# Redesigning a nanobody against a ribonuclease P protein

The target is the ribonuclease P protein component from Propionibacteriales.

Target sequence: MLPASHRLSSAADFQLAVRRGRRAGGPLVVVHLVTPNVDKATSSFSDPGFTDPVRVGFVVSRAVGPAVTRNRVKRRLRHLMRERVASLPVGSLVVVRAMSGAAGATYRDLGEALDRCLGRVVSS

Starting nanobody, numbered sequentially rather than by an antibody scheme: EVQLVESGGGLVRAGGSLRLSCAASLRTSGLIIQLMGWFRQDPGKEREFVAAISAITDDTSYPDSVKGRFTISKDNARNAVYLQMNNLKPEDTAVYYCAVLVADSPTLPYKVYWGQGTQVTVSS

Folding the sequences together gives this model.
């Protein structure tokens, strides 16, 4: 489970990631990433306690299914993202959108789809 | 948990060049280097930021005092960061320190580790 300090809670930050972020996706998930300039991160060397954490938000499409299914998919994506946040640039905003294929996907398939999408949005 | 070893310092005439190297040894699995940087310090003064590079995106940052003269680079396979210093001036004389910002997956605390420093002396 992602700690509360790593959860995206602002509607403005959700919109920023979706509208201005880099995007990658497929039939299981879509990922949006906004990465701050390194200029903003350099103060973290002097005071790592005030380092802006990576923050992750989740959007689960109604196409995924009924509420029970959407909650299960969301919980799985939260757990998978906990393992991946440290590989993202400090201070990033990430939105993970579950697509219709997520309902039938295995936990492993979701993790692999996340890895592909995260690799694409980070590297270019 | 992380040890940093700097090298490449020394005495050089004004107008000359030096290349600093810093190698990080990570003793614990799950540690991910986020940000790597160089700082310098004159006796009796606070440390001055010199250069930073994201270990993840390759984005860089420099203060105006070194822009165009210094170039930070990295080798992620070796967990190494380098500082190419060109057109050196007597004002660049200082102890140079490398630093890394590290994330610990999955707990996600950020910590900073510092090297021991290497002396750079620029003579007229």
């Amino acid at each position: 489970m992602l700690p509360a300090s790593h959860r995206l809670s602002s509607a403005a930050d959700f919109q920023l990631a979706v509208r201005r972020g880099r995007r990658a996706g497929g039939p299981l998930v879509v990922v949006h990433l906004v990465t701050p300039n390194v200029d903003k991160a350099t103060s973290s060397f002097s005071d790592p306690g005030f380092t802006d954490p990576v923050r992750v938000g989740f959007v689960v499409s109604r196409a995924v299914g009924p509420a029970v299914t959407r909650n299960r998919v969301k919980r799985r994506l939260r757990h998978l993202m906990r393992e991946r946040v440290a590989s993202l640039p400090v201070g990033s905003l990430v939105v993970v959108r579950a697509m219709s294929g997520a309902a039938g996907a295995t936990y492993r398939d979701l993790g692999e789809a996340l890895d592909r999408c995260l690799g694409r949005v980070v590297s270019s | 948990e992380v040890q940093l070893v700097e090298s490449g310092g020394g005495l050089v005439r004004a107008g000359g060049s030096l290349r600093l190297s810093c190698a990080a040894s990570l003793r614990t699995s799950g540690l991910i280097i986020q940000l790597m940087g160089w700082f310098r310090q004159d006796p009796g003064k606070e440390r001055e930021f010199v250069a930073a590079i994201s270990a993840i995106t390759d984005d860089t940052s420099y203060p105006d005092s070194v822009k165009g003269r210094f170039t930070i680079s990295k080798d992620n396979a070796r967990n190494a960061v380098y500082l190419q210093m060109n057109n050196l001036k007597p004002e660049d004389t200082a102890v140079y320190y490398c630093a890394v910002l590290v994330a610990d997956s999955p707990t996600l605390p950020y910590k900073v580790y510092w090297g021991q420093g290497t002396q750079v002396t620029v003579s007229s």

All structures and binding outcomes here are computed predictions, and none has been measured.

## Gly37Asn and Leu101Tyr

With Gly37Asn and Leu101Tyr, the nanobody is predicted to bind far more weakly, so the starting design remains the incumbent, the best so far. Originally, Gly37 in CDR1 grazes the target's Phe45, while Leu101 in CDR3 rests against the target's Ser44 and Val90. The larger side chains may crowd this area, but the design has no reliable pose to inspect.

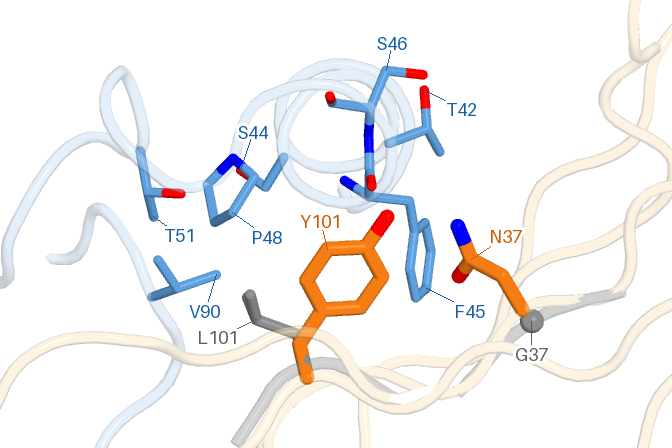
Leu101Tyr and Gly37Asn overlaid on the earlier pose, with old side chains gray, new ones orange, and target residues, including Ser44, Phe45 and Val90, blue. Each close-up shows one of several predicted models, with close polar atoms joined by dashes; some don't hold up in repeat predictions, and the text doesn't count them.

## Pro106Lys and Val112Asn

The modelled interface improves with Pro106Lys and Val112Asn, and this CDR3 pair is carried forward. Asn112 keeps valine's contacts with target Phe45 and Pro48, while its amide adds a hydrogen bond to the Phe45 backbone. Where Pro106 simply leaned on target Arg82, the backbones of binder Ser105 and Lys106 now hydrogen-bond to it. Binder Leu35 and Ala52 also gain packing, against target Val90 and Phe45 respectively. Either substitution could account for the benefit.

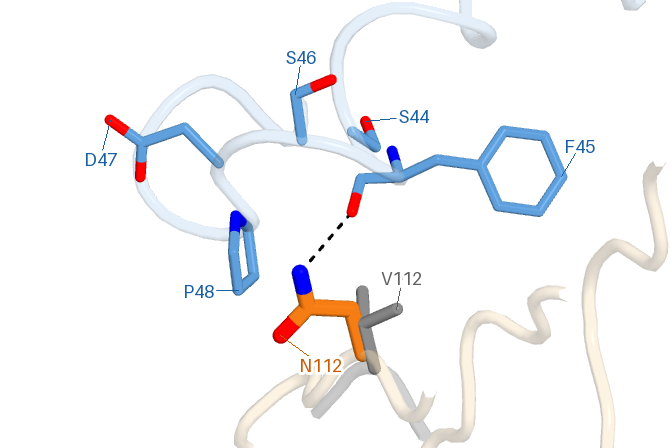
Val112Asn beside target Phe45 and Pro48.

## Asp59Gln and Thr60Val

Asp59Gln and Thr60Val leave predicted binding about the same, and neither is kept. In CDR2, Gln59 reproduces aspartate's packing against target Val38 and its hydrogen bond to that residue's backbone, while Val60 only brushes Val38. Position 59 may therefore need a polar group more than a negative charge.

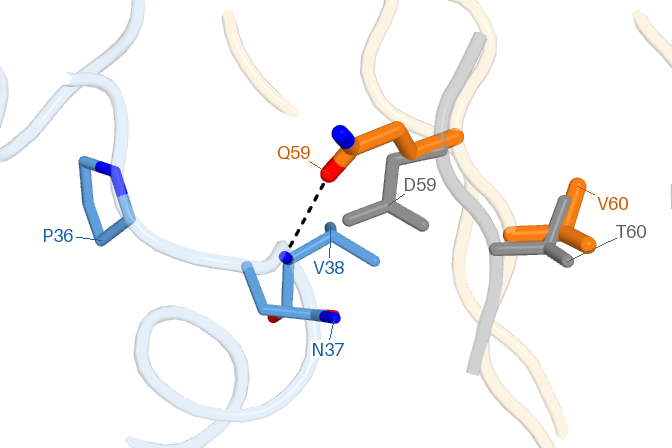
Asp59Gln and Thr60Val near target Pro36, Asn37 and Val38.

## Asp59Leu and Asn112Val

The design carrying Asp59Leu and Asn112Val is predicted to bind more weakly than the incumbent. Leu59 scarcely reaches target Val38, whereas Val112 still sits against target Phase45's ring and Pro48. Neither hydrocarbon side chain can replace its predecessor's hydrogen bond to the target backbone, which plausibly explains the decline.

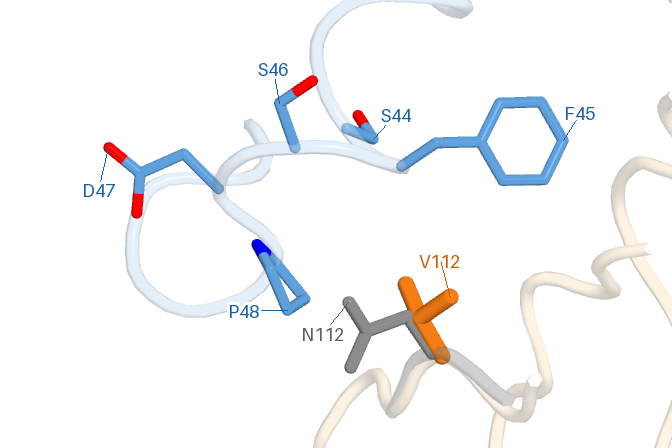
Asn112Val alongside target Phe45 and Pro48.

## Asp104Tyr and Asn112Leu

Under Asp104Tyr and Asn112Leu, the modelled interface deteriorates sharply. Position 104 skims target Ala86 with either side chain. Leu112 preserves the packing on target Phe45 and Pro48 but gives up the hydrogen bond, and the binder's bonds from Asp59 to target Val38 and from Ser105 to target Arg82 also disappear. Extra hydrophobic bulk seems a poor exchange for these polar links.

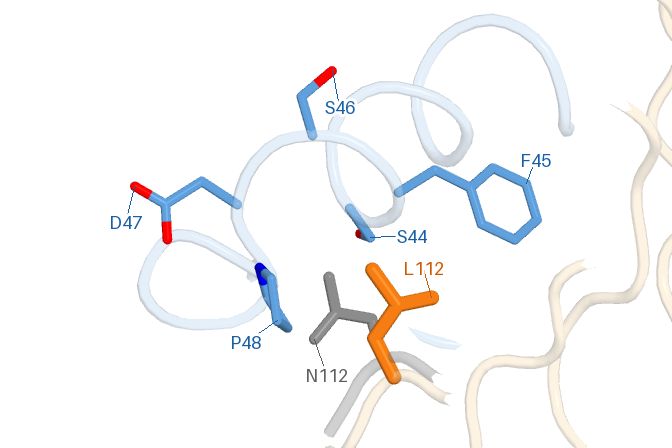
Asn112Leu against the target stretch from Ser44 to Pro48.

## Ser54Asp and Asp59Gly

Predicted binding weakens with Ser54Asp and Asp59Gly. Asp54 makes fuller contact with target Val38 than serine does, but Gly59 has no side chain to pack or hydrogen-bond there. Binder Gln34 also loses its packing against target Pro89 and Val90. The losses apparently outweigh the new contact.

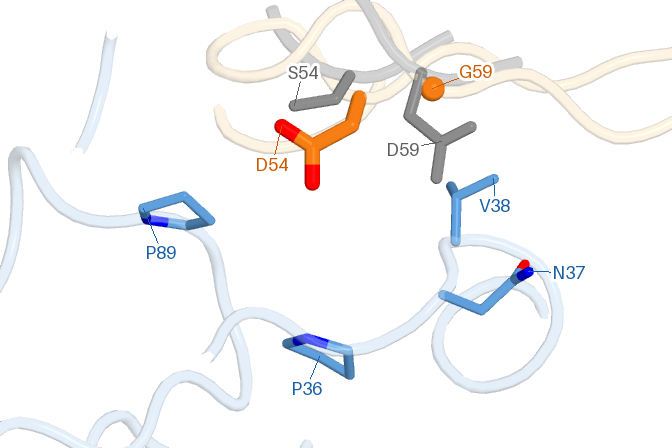
Asp59Gly and Ser54Asp with target Val38 and Pro89.

## Leu101Phe and Tyr110Arg

Combining Leu101Phe with Tyr110Arg gives a design predicted to bind much more weakly. In the incumbent, both positions touch target Val90, and Tyr110 also lies against target Thr51 and Pro53 and hydrogen-bonds to the backbone of target Val54. A rigid ring and a positive charge may disrupt this shared patch, though the new pose is too uncertain to tell.

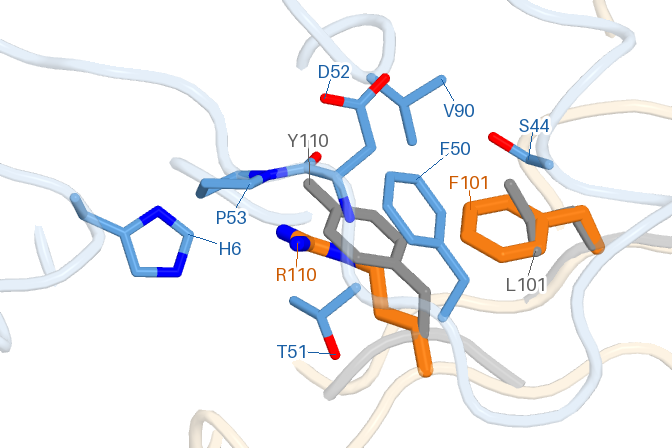
Tyr110Arg and Leu101Phe among target Ser44, Thr51, Pro53 and Val90.

## Lys106Thr and Asn112Val

The modelled interface deteriorates when Lys106Thr joins Asn112Val. Thr106 makes no lasting target contact, and the binder's backbone hydrogen bonds to target Arg82 vanish, perhaps because a branched threonine reshapes the loop. Val112 again packs against target Phe45 without bonding to it, and binder Asp59 loses its bond to target Val38.

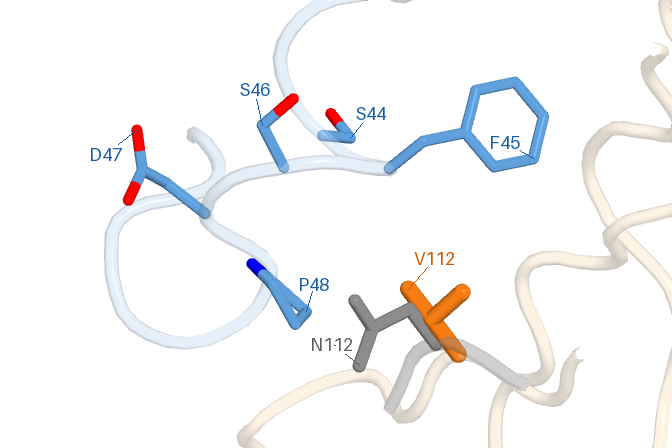
Asn112Val facing target Phe45, Ser46 and Pro48.

## Ser61Arg and Tyr110Thr

Ser61Arg and Tyr110Thr bring a large drop in predicted binding. Arg61 retains serine's contacts with target Val38 and Asp39 and adds a salt bridge to the latter. The short Thr110, however, holds only target Thr51, abandoning Pro53, Val54 and Val90. Other contacts shift in both directions, and the new charge pair seems unable to compensate for the missing ring.

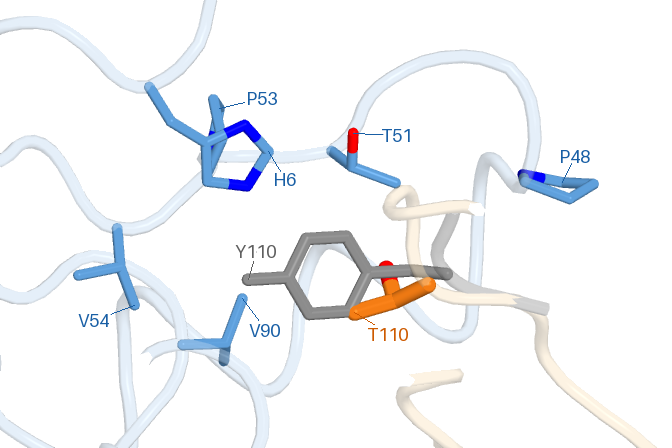
Tyr110Thr with target Thr51, Pro53, Val54 and Val90.

## Lys106Tyr and Leu108Asp

With Lys106Tyr and Leu108Asp, the nanobody is predicted to bind more weakly. The incumbent's Leu108 nestles among target Pro3, His6, Arg82 and Val85. Aspartate trades that packing for a hydrogen bond to target Ser5, probably a poor bargain because a carboxylate is costly to pull out of water. Tyr106 hardly meets target Arg82, and the backbone bonds to that residue are lost.

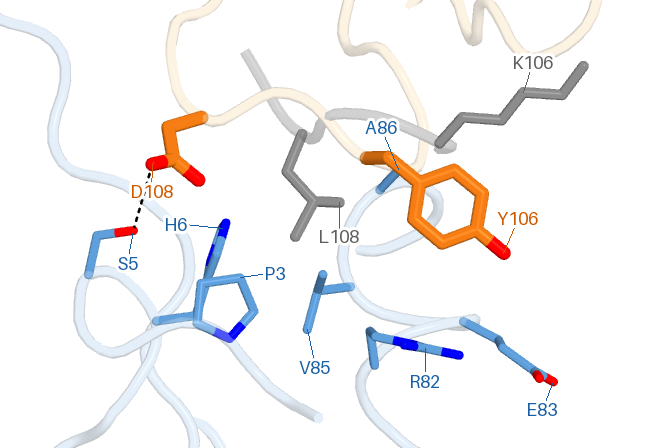
Leu108Asp and Lys106Tyr near target Pro3, Ser5, His6, Arg82 and Val85.

## Leu101Arg and Ala103Val

The modelled interface deteriorates greatly with Leu101Arg and Ala103Val. Val103 touches target Ala86, just as alanine does. Arg101 gains a hydrogen bond to target Ser44, contact with Phe45 and a salt bridge to Asp52, but both it and binder Leu35 lose target Val90. Nonpolar cover for that valine may matter more than the added polar contacts.

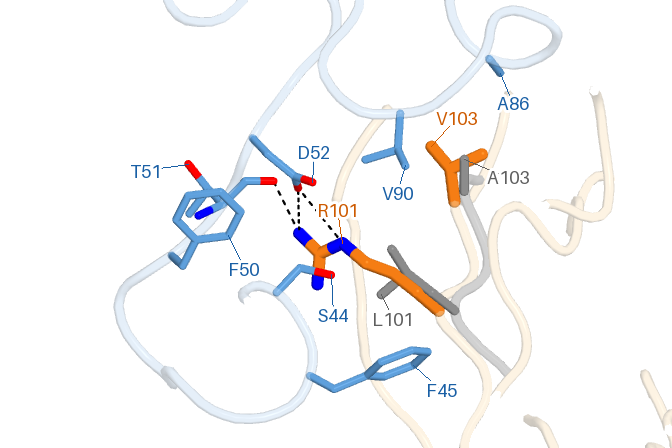
Leu101Arg and Ala103Val with target Ser44, Asp52, Ala86 and Val90.

## Ile32Tyr and Tyr110Phe

Much weaker binding is predicted for Ile32Tyr with Tyr110Phe. Tyr32 keeps isoleucine's contacts with target Ala86 and Ser87. Phe110 still meets target Thr51 and Val90, but loses Pro53 and, lacking a hydroxyl, the hydrogen bond to the Val54 backbone. That suggests the hydroxyl matters, although the larger residue at position 32 may share the blame.

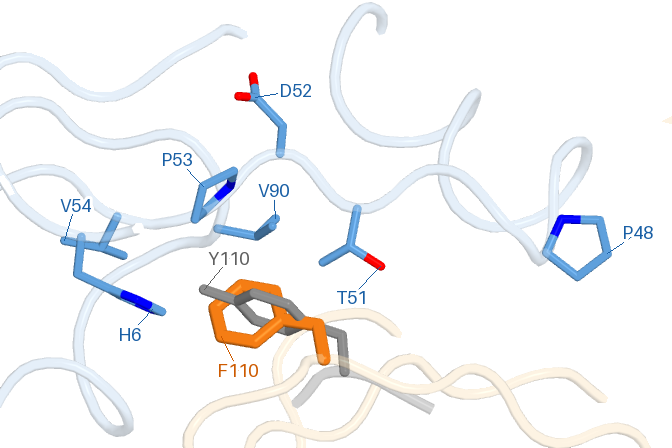
Tyr110Phe beside target Thr51, Pro53, Val54 and Val90.

## Ser61Tyr and Leu108Ile

The design with Ser61Tyr and Leu108Ile is predicted to bind far more weakly. Tyr61 hydrogen-bonds to the backbone of target Pro36, and CDR2 changes partners: binder Asp59 leaves target Val38 for a salt bridge with target Arg22. Meanwhile, Ile108 keeps only target His6 from leucine's cluster. Both bulk at 61 and altered branching at 108 may spoil the fit.

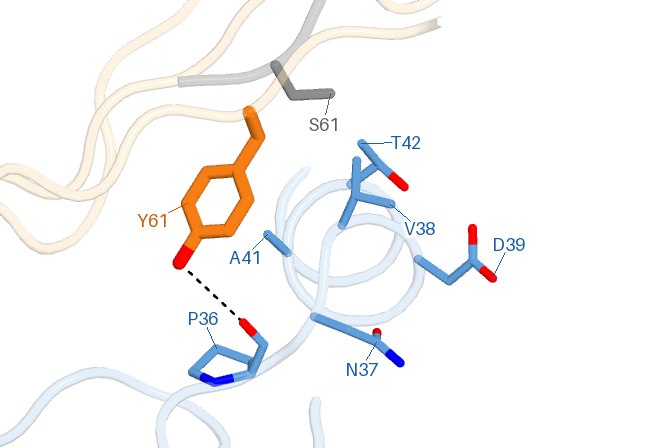
Ser61Tyr near target Pro36, Asn37, Val38 and Ala41.

## Val100Phe and Thr107Glu

Val100Phe and Thr107Glu make the modelled interface deteriorate. Position 100 only grazes target Phe45 before and after, and Glu107 loses threonine's marginal contact with target Arg82. These small differences do not explain the result.

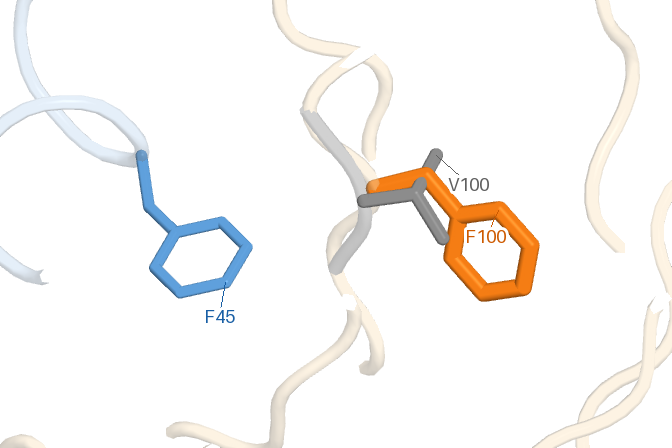
Val100Phe next to target Phe45.

## Gln34Ile and Leu101Ser

Predicted binding falls steeply with Gln34Ile and Leu101Ser. The incumbent's Gln34 hydrogen-bonds to the target backbone at Ala86, Leu88 and Val90, which an isoleucine side chain cannot do. Serine at 101 removes most of the nonpolar surface that meets target Val90. No dependable pose emerges, possibly because both holds on this target segment are weakened together.

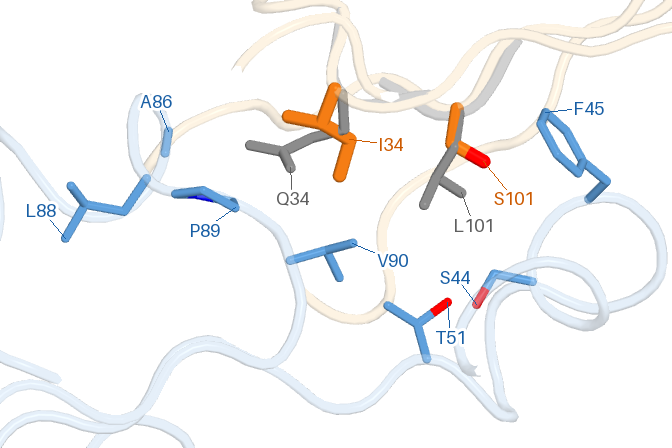
Gln34Ile and Leu101Ser overlaid on the earlier pose, near target Ser44, Ala86, Leu88 and Val90.

## Gly30Ser and Ala103Val

With Gly30Ser and Ala103Val, the nanobody is predicted to bind more tightly and becomes the incumbent. Position 30 makes no persistent target contact, position 103 stays against target Ala86, and binder Ile32 loses target Ser87, so the contacts offer no clear reason. Valine may fill space better, or serine may steady CDR1. Val103's presence here also points to Leu101Arg as the likelier problem in their earlier pairing.

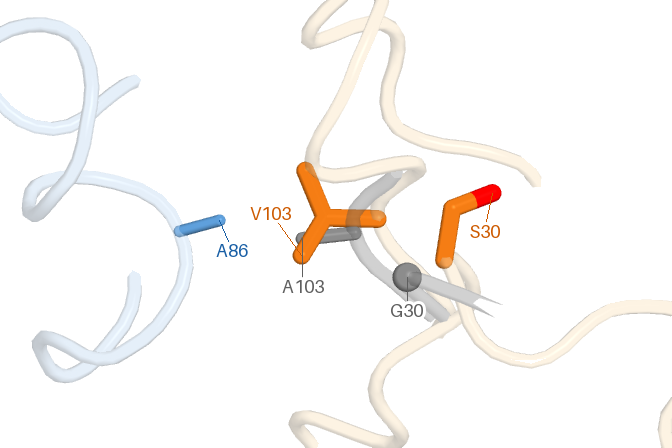
Ala103Val and Gly30Ser with target Ala86.

## Ser54Asn and Pro109Lys

Adding Ser54Asn and Pro109Lys to the new incumbent improves the modelled interface, and both are kept. Asn54 settles against target Val38, which serine only brushes. Aspartate made that contact too, but this time the side chain is neutral and binder Asp59 remains. Position 109 has no stable target contact as either residue, though an indirect effect on CDR3 is possible.

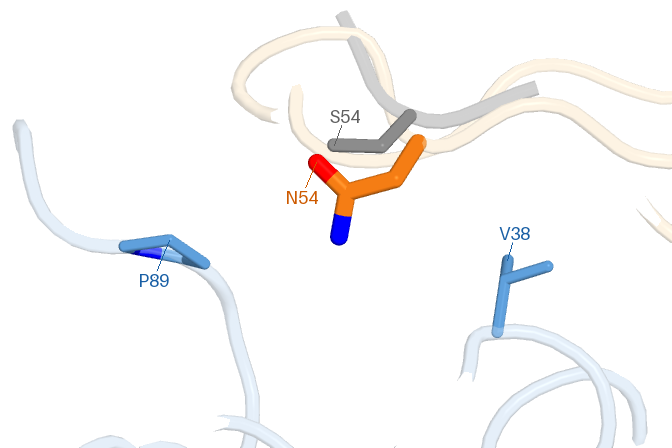
Ser54Asn with target Val38 and Pro89.

## The resulting nanobody

The best design overall carries Gly30Ser, Ser54Asn, Ala103Val, Pro106Lys, Pro109Lys and Val112Asn. It is predicted to bind far more tightly than the starting nanobody, with a confidently modelled interface.

Final sequence: EVQLVESGGGLVRAGGSLRLSCAASLRTSSLIIQLMGWFRQDPGKEREFVAAINAITDDTSYPDSVKGRFTISKDNARNAVYLQMNNLKPEDTAVYYCAVLVVDSKTLKYKNYWGQGTQVTVSS

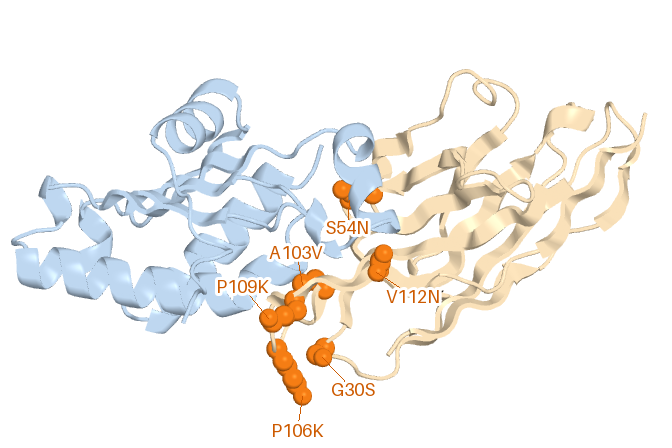
The final complex, with the target pale blue, the binder pale orange and side chains that differ from the start as orange spheres.

## What this target wants from a binder

The predictions favor nonpolar packing supported by hydrogen bonds to the target's backbone. Target Phe45 is surrounded by binder Leu35, Phe39, Ala52, Ala99, Asn112 and Trp114, while target Val90 meets binder Gln34, Leu35, Leu101 and Tyr110.

For the backbone bonds, the preferred binder residues are glutamine at 34, aspartate or perhaps glutamine at 59, tyrosine at 110 and asparagine at 112. For packing, the models favor leucine at 101 and 108 and accommodate asparagine at 54 and valine at 103. They also favor a CDR3 shape that presents the backbone of 105 and 106 to target Arg82.

Predicted binding suffers in designs that replace Leu101, Leu108 or Tyr110, put bulky residues at 61, or remove the polar groups at 34, 59 or 112, even when a new salt bridge forms. Because the substitutions come in pairs, each single-position preference remains an inference.